User: My target is a bile-acid 7-alpha dehydratase from Actinomycetes, and my binder is a nanobody.

Target: MSAPDPVAAPTAAKDLEAIRAVFARRLYVMDTKQWDAYGPCHTEDVVSESWAAGGGAPEVRGREALTAAIRATLDGRVTVTSVHHGHTPLLELTGPDPVTGDPAATGIWAMEDRLWWSVDGREHWLHGWGHYHERYRRVDGRWLIAYRRLERIRVDTGHTDA

Starting design: QVQLQESGGGLVQAGGSLRLSCAVSGSISSISAEGWYRQAPGKQREFVASIFDDGSTDYRDSVKGRFTISRDNAKNTVYLQMNSLKPEDTAVYYCNAIEVDDYRPFPFESYWGQGTQVTVSS

Predicted starting complex, target first:
Amino acid sequence: MSAPDPVAAPTAAKDLEAIRAVFARRLYVMDTKQWDAYGPCHTEDVVSESWAAGGGAPEVRGREALTAAIRATLDGRVTVTSVHHGHTPLLELTGPDPVTGDPAATGIWAMEDRLWWSVDGREHWLHGWGHYHERYRRVDGRWLIAYRRLERIRVDTGHTDA
Amino acid sequence: QVQLQESGGGLVQAGGSLRLSCAVSGSISSISAEGWYRQAPGKQREFVASIFDDGSTDYRDSVKGRFTISRDNAKNTVYLQMNSLKPEDTAVYYCNAIEVDDYRPFPFESYWGQGTQVTVSS
Repeated sequence: MSAPDPVAAPTAAKDLEAIRAVFARRLYVMDTKQWDAYGPCHTEDVVSESWAAGGGAPEVRGREALTAAIRATLDGRVTVTSVHHGHTPLLELTGPDPVTGDPAATGIWAMEDRLWWSVDGREHWLHGWGHYHERYRRVDGRWLIAYRRLERIRVDTGHTDA
Repeated sequence: QVQLQESGGGLVQAGGSLRLSCAVSGSISSISAEGWYRQAPGKQREFVASIFDDGSTDYRDSVKGRFTISRDNAKNTVYLQMNSLKPEDTAVYYCNAIEVDDYRPFPFESYWGQGTQVTVSS
């Protein structure tokens, strides 16, 4: 076998850096409630699933529908202060998507989140741990999130008594 | 529980207008956003417009400037004013509401109406 093309190696590293960037951007704009920037982190046809401890978490399809659902949850009737962190990713370039032909990748990210919100003068909180399972596609030169599922390992909740 | 009932669909000539209504009842104080979606035969349901608790709105690019979503809180009704209709707007239009529990705002709950047919003839 001949030696790998040196140009191909730098291209793969740039792809992985762009994937890390879009992952980080989604968390940043979500936590800072930049909703006009949240949708564009995703492909138009994005699918989001959530792991539900009791079953039945809703699947959301489409970047606008996903933005509406997340916004309604974190910044609607109740304003939720959120901090999401992701780290130690297992990233893999997987070759062209079989349906669209776009360059594709997968990622598994360890994640931790902290959420706070107030109801009737009482502060409620959530602290969760798990993994984001994501797929990415490169569309028009940009790597975007095409699929996301949060698999929870543990979720702690509570509230303060006034 | 939230119940949604659409009305106002029908047949209209290209360039015409329709106003869809969605009557919302049940746990209305828990609703955090409402929206309109549409589905043409053989296609996936697609986003049309949304309105949030603070009154801000969002639209699919292809309807921006032609469609307007609004809410009348006194009547608990969400409207979609559709102007300059095109044959490609032909679809069943569904009202959607996202309910968020104040004590557990996640996961959200999503409710759908039965749909109303809009047909735009050329």

How does it sit?

Expert: All structures and binding effects here are computed, not measured. Numbering is sequential along each chain, without an antibody scheme.

The nanobody's Tyr37, Phe47, Phe52 and Ile98 lie along a target helix, from Glu64 to Ala72. In CDR3, Asp102, Tyr103, Pro105 and Phe106 gather around target Trp117 and Val119. All three CDRs meet Arg77 in a target loop.

User: What does p.Phe108Leu do?

Expert: It is predicted to impair binding. This CDR3 ring rests against target Pro58 and Ala69, whereas leucine finds no stable partner, perhaps for lack of reach.

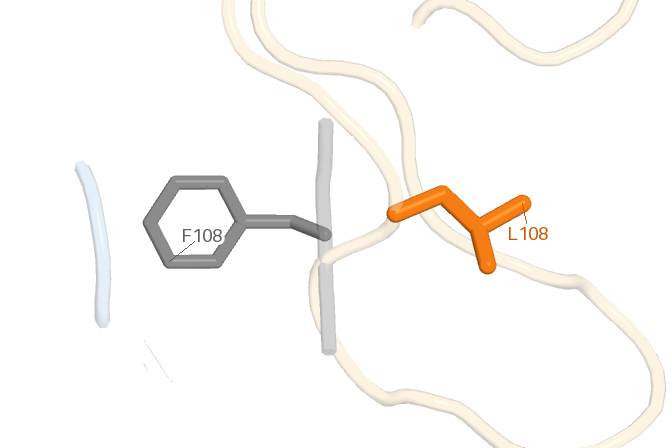
The p.Phe108Leu site, with the old side chain gray, the new one orange, and no target residue (otherwise blue) near enough to draw. Throughout, dashed lines are the polar contacts of just the one model drawn; only those that persist from model to model count as bonds in the text.

User: And p.Ile98Ala?

Expert: Predicted affinity is far lower. Ile98 in CDR3 covers target Ala69 and Ala72, and with alanine the nanobody has no reliable placement. Such small helix residues probably need a larger hydrophobic partner.

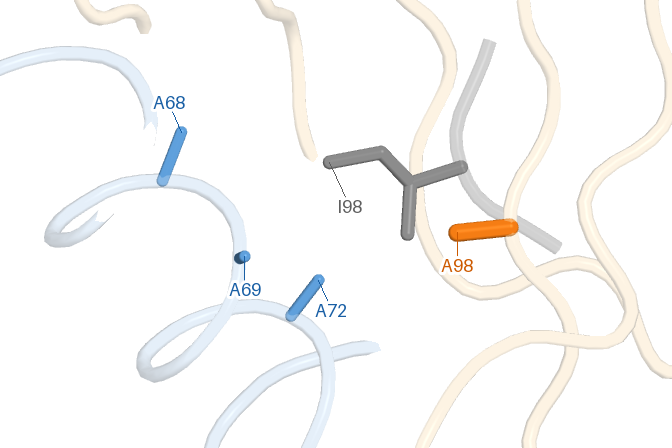
Mutation p.Ile98Ala beside target Ala68, Ala69 and Ala72.

User: What about p.Asp102Tyr with p.Pro105Arg?

Expert: This candidate comes out far behind in the prediction. Tyr102 keeps touching target Val78 but gives up the salt bridge to Arg77. Arg105 leaves proline's hydrophobic partners, Val80 and Trp117, for Val155. The nanobody shifts, and its Tyr103 loses target Val119 and Asp120. Either mutation could be responsible.

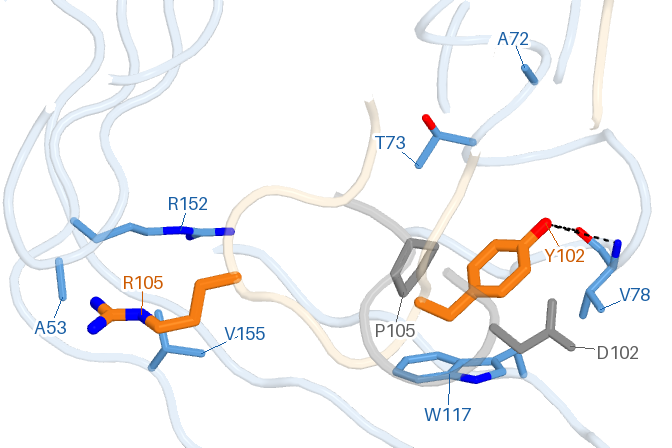
Mutations p.Asp102Tyr and p.Pro105Arg near target Val78, Trp117 and Val155.

User: How does p.Ile98Trp fare?

Expert: The modelled interface deteriorates sharply, leaving no trustworthy pose. Tryptophan is hydrophobic too, but may be too bulky for isoleucine's place against the target helix.

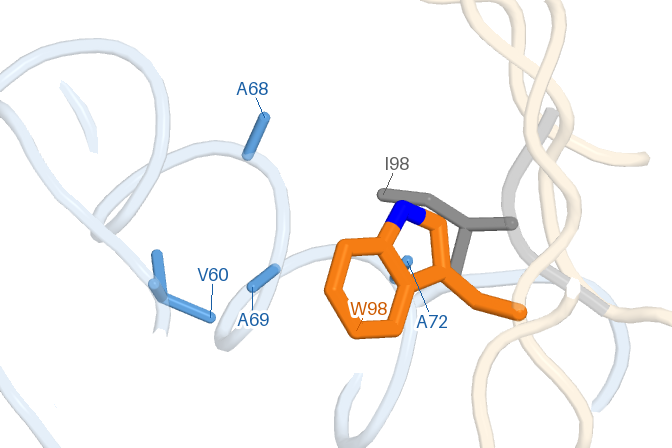
Mutation p.Ile98Trp with target Val60, Ala68, Ala69 and Ala72.

User: And p.Phe106Leu with p.Phe108Val?

Expert: Predicted affinity is lower. Binder residue 106 exchanges target Thr73, Leu115 and Trp117 for Ala53, while residue 108 lets go of Pro58 and Ala69. Removing both rings plausibly leaves too little packing surface.

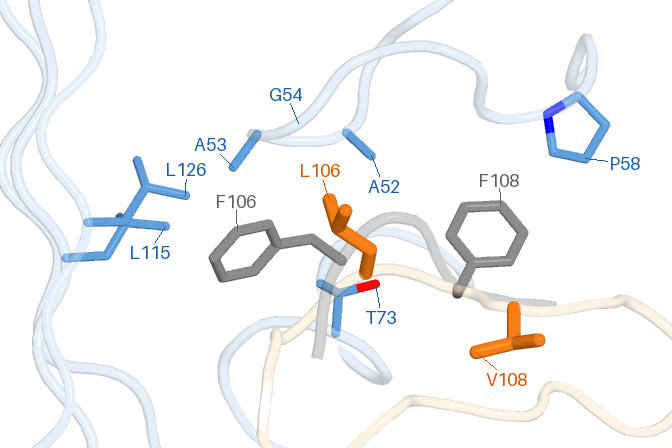
Mutations p.Phe106Leu and p.Phe108Val near target Ala53, Pro58, Thr73 and Leu115.

User: What about p.Ile31Arg with p.Tyr103Ser?

Expert: They are predicted to impair binding severely, and no dependable pose emerges. Ile31 in CDR1 only grazes target Arg77, whereas Tyr103 lies against Val119 and His124 and hydrogen-bonds to Asp120. Losing that ring may matter, as may adding positive charge near Arg77.

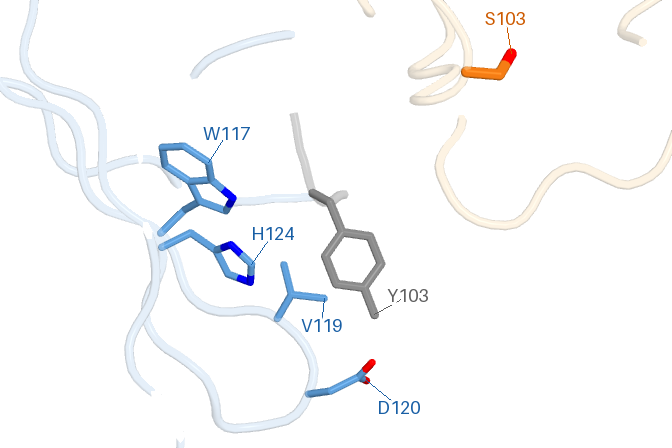
Mutation p.Tyr103Ser, overlaid on the earlier pose, with target Val119, Asp120 and His124.

User: And p.Ile31Trp with p.Asp54Gln?

Expert: The prediction is about level, so neither is kept. Trp31 stays marginal to target Arg77. In CDR2, Asp54 hardly reaches target Arg71, while glutamine hydrogen-bonds to Thr79 and the Gly76 backbone. Extra bonds need not bring a net gain.

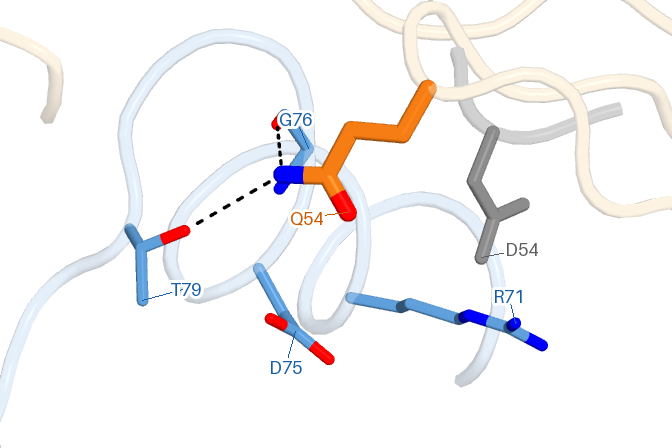
Mutation p.Asp54Gln among target Arg71, Asp75, Gly76 and Thr79.

User: What happens with p.Ile31Gly and p.Ile98Val?

Expert: The pair falls far behind in the prediction, with no credible placement. Valine may underfill the space against the target helix, or glycine may loosen CDR1; this candidate cannot separate the two.

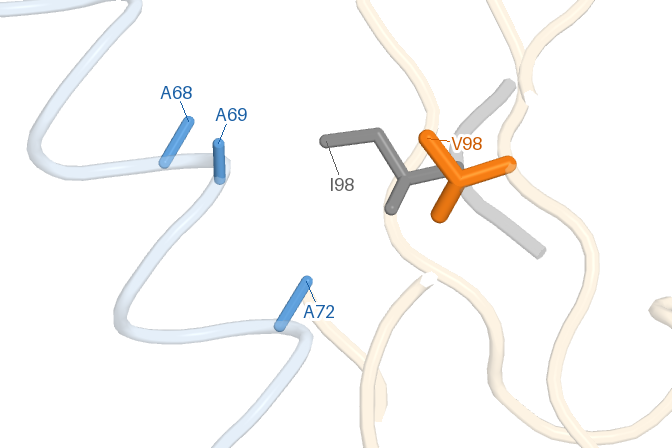
Mutation p.Ile98Val, overlaid on the earlier pose, with target Ala68, Ala69 and Ala72.

User: And p.Ser30Gly with p.Asp53Ala?

Expert: The modelled interface improves, and this becomes the working design. Where Ser30 in CDR1 only brushes target Arg77, Gly30 hydrogen-bonds to it through the backbone, as do binder Ile31 and Val100. Ala53 in CDR2 keeps contact with Arg77 and adds Gly76. Smaller side chains may let the loops settle together, though neither mutation can take sole credit.

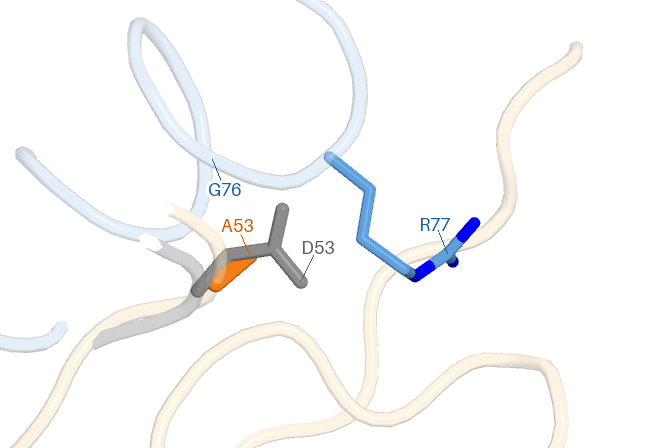
Mutation p.Asp53Ala beside target Gly76 and Arg77.

User: What does p.Asp54Lys do?

Expert: Predicted affinity is higher, so it joins the working design. Unlike the scarcely engaged aspartate, lysine forms a salt bridge with target Asp75 and a hydrogen bond with Thr79. Since glutamine also reaches Thr79 in a candidate with no gain, the positive charge may be what helps.

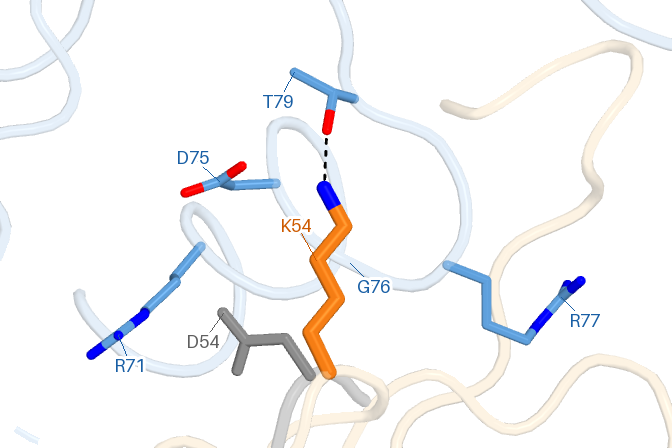
Mutation p.Asp54Lys near target Arg71, Asp75 and Thr79.

User: How about p.Pro107Asp with p.Glu109Arg?

Expert: This candidate comes out ahead in the prediction, and both mutations carry forward. Neither original CDR3 residue holds the target steadily. Now Asp107 meets target Ala52, and binder Phe108 gains Thr73. Arg109 has no lasting partner, so contacts cannot explain any contribution it makes.

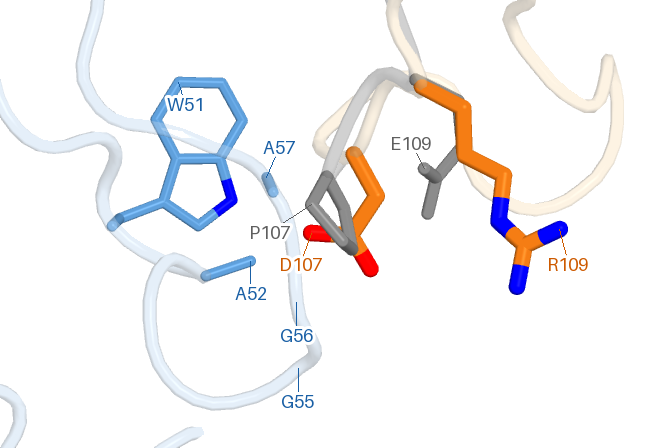
Mutations p.Pro107Asp and p.Glu109Arg near target Trp51, Ala52 and Ala57.

User: And p.Phe106Leu with p.Ser110Phe?

Expert: Predicted affinity hardly changes, and the working design stands. Leu106 retains target Leu115 and Leu126 but loses Trp117. Further along CDR3, Phe110 reaches Val60 and Ala69, where serine has no steady contact. Gains and losses may cancel.

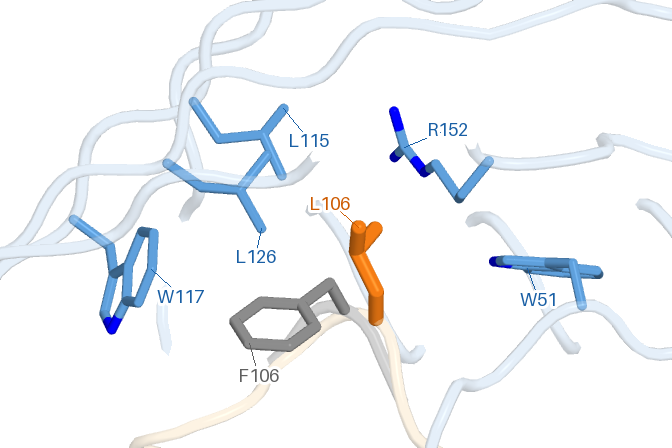
Mutation p.Phe106Leu with target Leu115, Trp117 and Leu126.

User: What about p.Ala53Gln with p.Asp102Tyr?

Expert: They come out roughly even in the prediction and are not adopted. Gln53 stays against target Arg77 and adds a backbone hydrogen bond with Gly76. Tyr102 preserves aspartate's contacts and adds packing against Arg77 and Trp117, but binder Pro105 loses Val80. Tyrosine's tolerance here casts suspicion on p.Pro105Arg in the earlier pair, although the background differs.

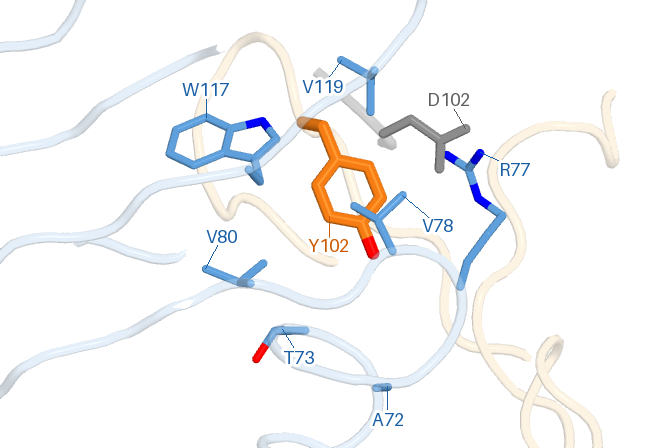
Mutation p.Asp102Tyr among target Arg77, Val78, Trp117 and Val119.

User: And p.Ser32Glu with p.Asp102Gly?

Expert: The modelled interface is about as good, leaving the working design unchanged. In CDR1, Glu32 trades serine's hydrogen bond to the target Ala72 backbone for bonds to Arg77, including a salt bridge. Gly102 loses Val78 and Val119 but keeps its backbone bond to Trp117. One change may offset the other.

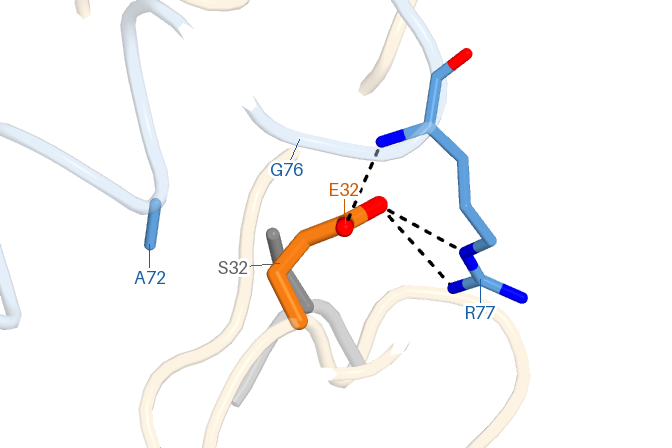
Mutation p.Ser32Glu beside target Ala72, Gly76 and Arg77.

User: What does p.Ile98Gly do?

Expert: It is predicted to impair binding greatly. Isoleucine spans target Ala68, Ala69 and Ala72 in the working design. Glycine holds none of them, presumably leaving a gap over the helix.

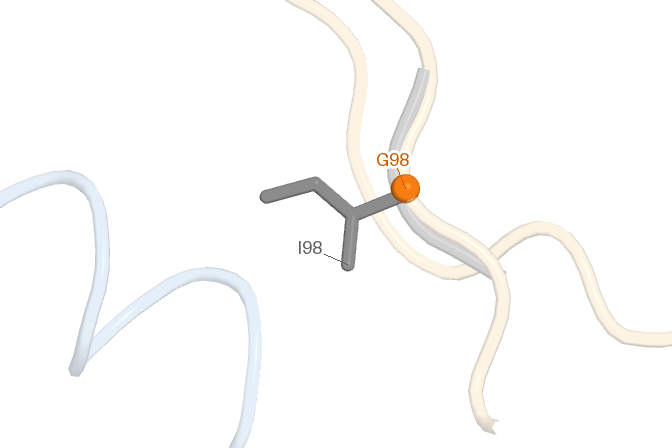
The p.Ile98Gly site, with no target residue near enough to draw.

User: And p.Phe108Val alone?

Expert: Predicted affinity is similar, so phenylalanine stays. Its contacts with target Val60, Ala69 and Thr73 give way to valine's with Trp51. That alternative partner, which residue 108 lacks in the earlier leucine and valine candidates, may compensate.

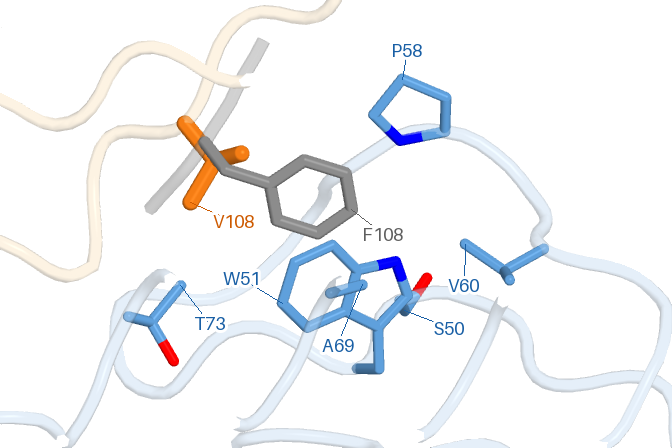
Mutation p.Phe108Val with target Trp51, Val60, Ala69 and Thr73.

User: How about p.Gly30Glu?

Expert: The prediction barely moves, and glycine remains. In the working design, Gly30 now only skirts target Arg77. Glutamate does likewise, forming no salt bridge despite its complementary charge.

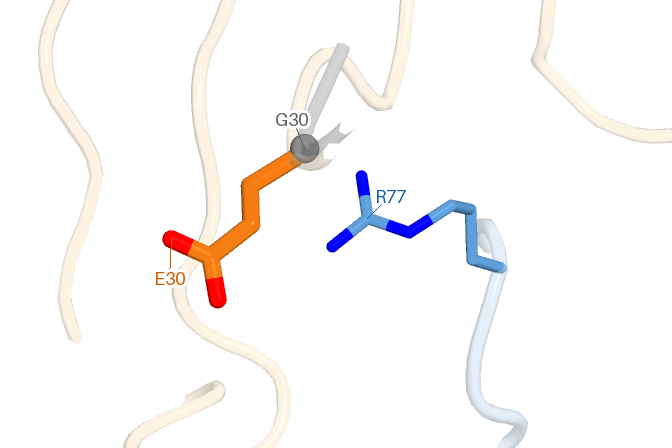
Mutation p.Gly30Glu near target Arg77.

User: Which design is best overall, and what does this target want?

Expert: The design carrying p.Ser30Gly, p.Asp53Ala, p.Asp54Lys, p.Pro107Asp and p.Glu109Arg comes out far ahead of the start in the prediction, with a confidently modelled interface.

Final design: QVQLQESGGGLVQAGGSLRLSCAVSGSISGISAEGWYRQAPGKQREFVASIFAKGSTDYRDSVKGRFTISRDNAKNTVYLQMNSLKPEDTAVYYCNAIEVDDYRPFDFRSYWGQGTQVTVSS

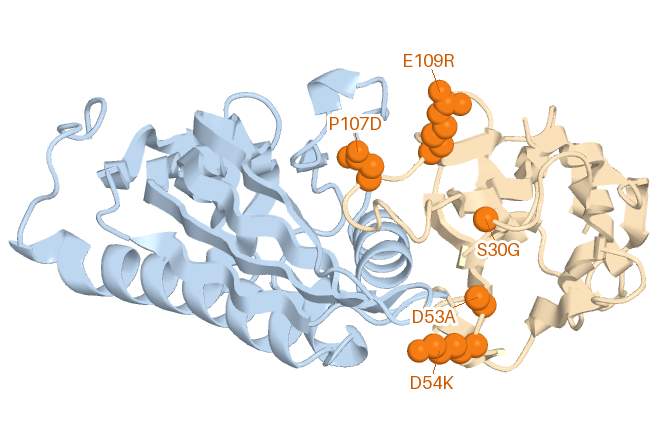
The final complex, with the target pale blue, the binder pale orange and the mutated side chains as orange spheres.

The predictions favor a medium-sized hydrophobic side chain, isoleucine, at binder position 98 against the target helix's alanines. They also favor keeping Tyr103 and Pro105 by the strands around target Trp117 and Val119, though that evidence comes from paired mutations. Binder positions 106 and 108 supply hydrophobic packing, with smaller side chains tolerated in some backgrounds, and position 102 appears adaptable.

Along the target loop from Asp75 to Thr79, the predictions favor binder Lys54, although the final model retains only its Thr79 hydrogen bond. Gly30 with Ala53 is favored as a pair, though both positions later accept larger residues, and Asp107 with Arg109 is likewise favored jointly. The changes to avoid, on these predictions, are shrinking or greatly enlarging Ile98, stripping the ring from Tyr103, putting arginine at 105, and removing both rings at 106 and 108 together.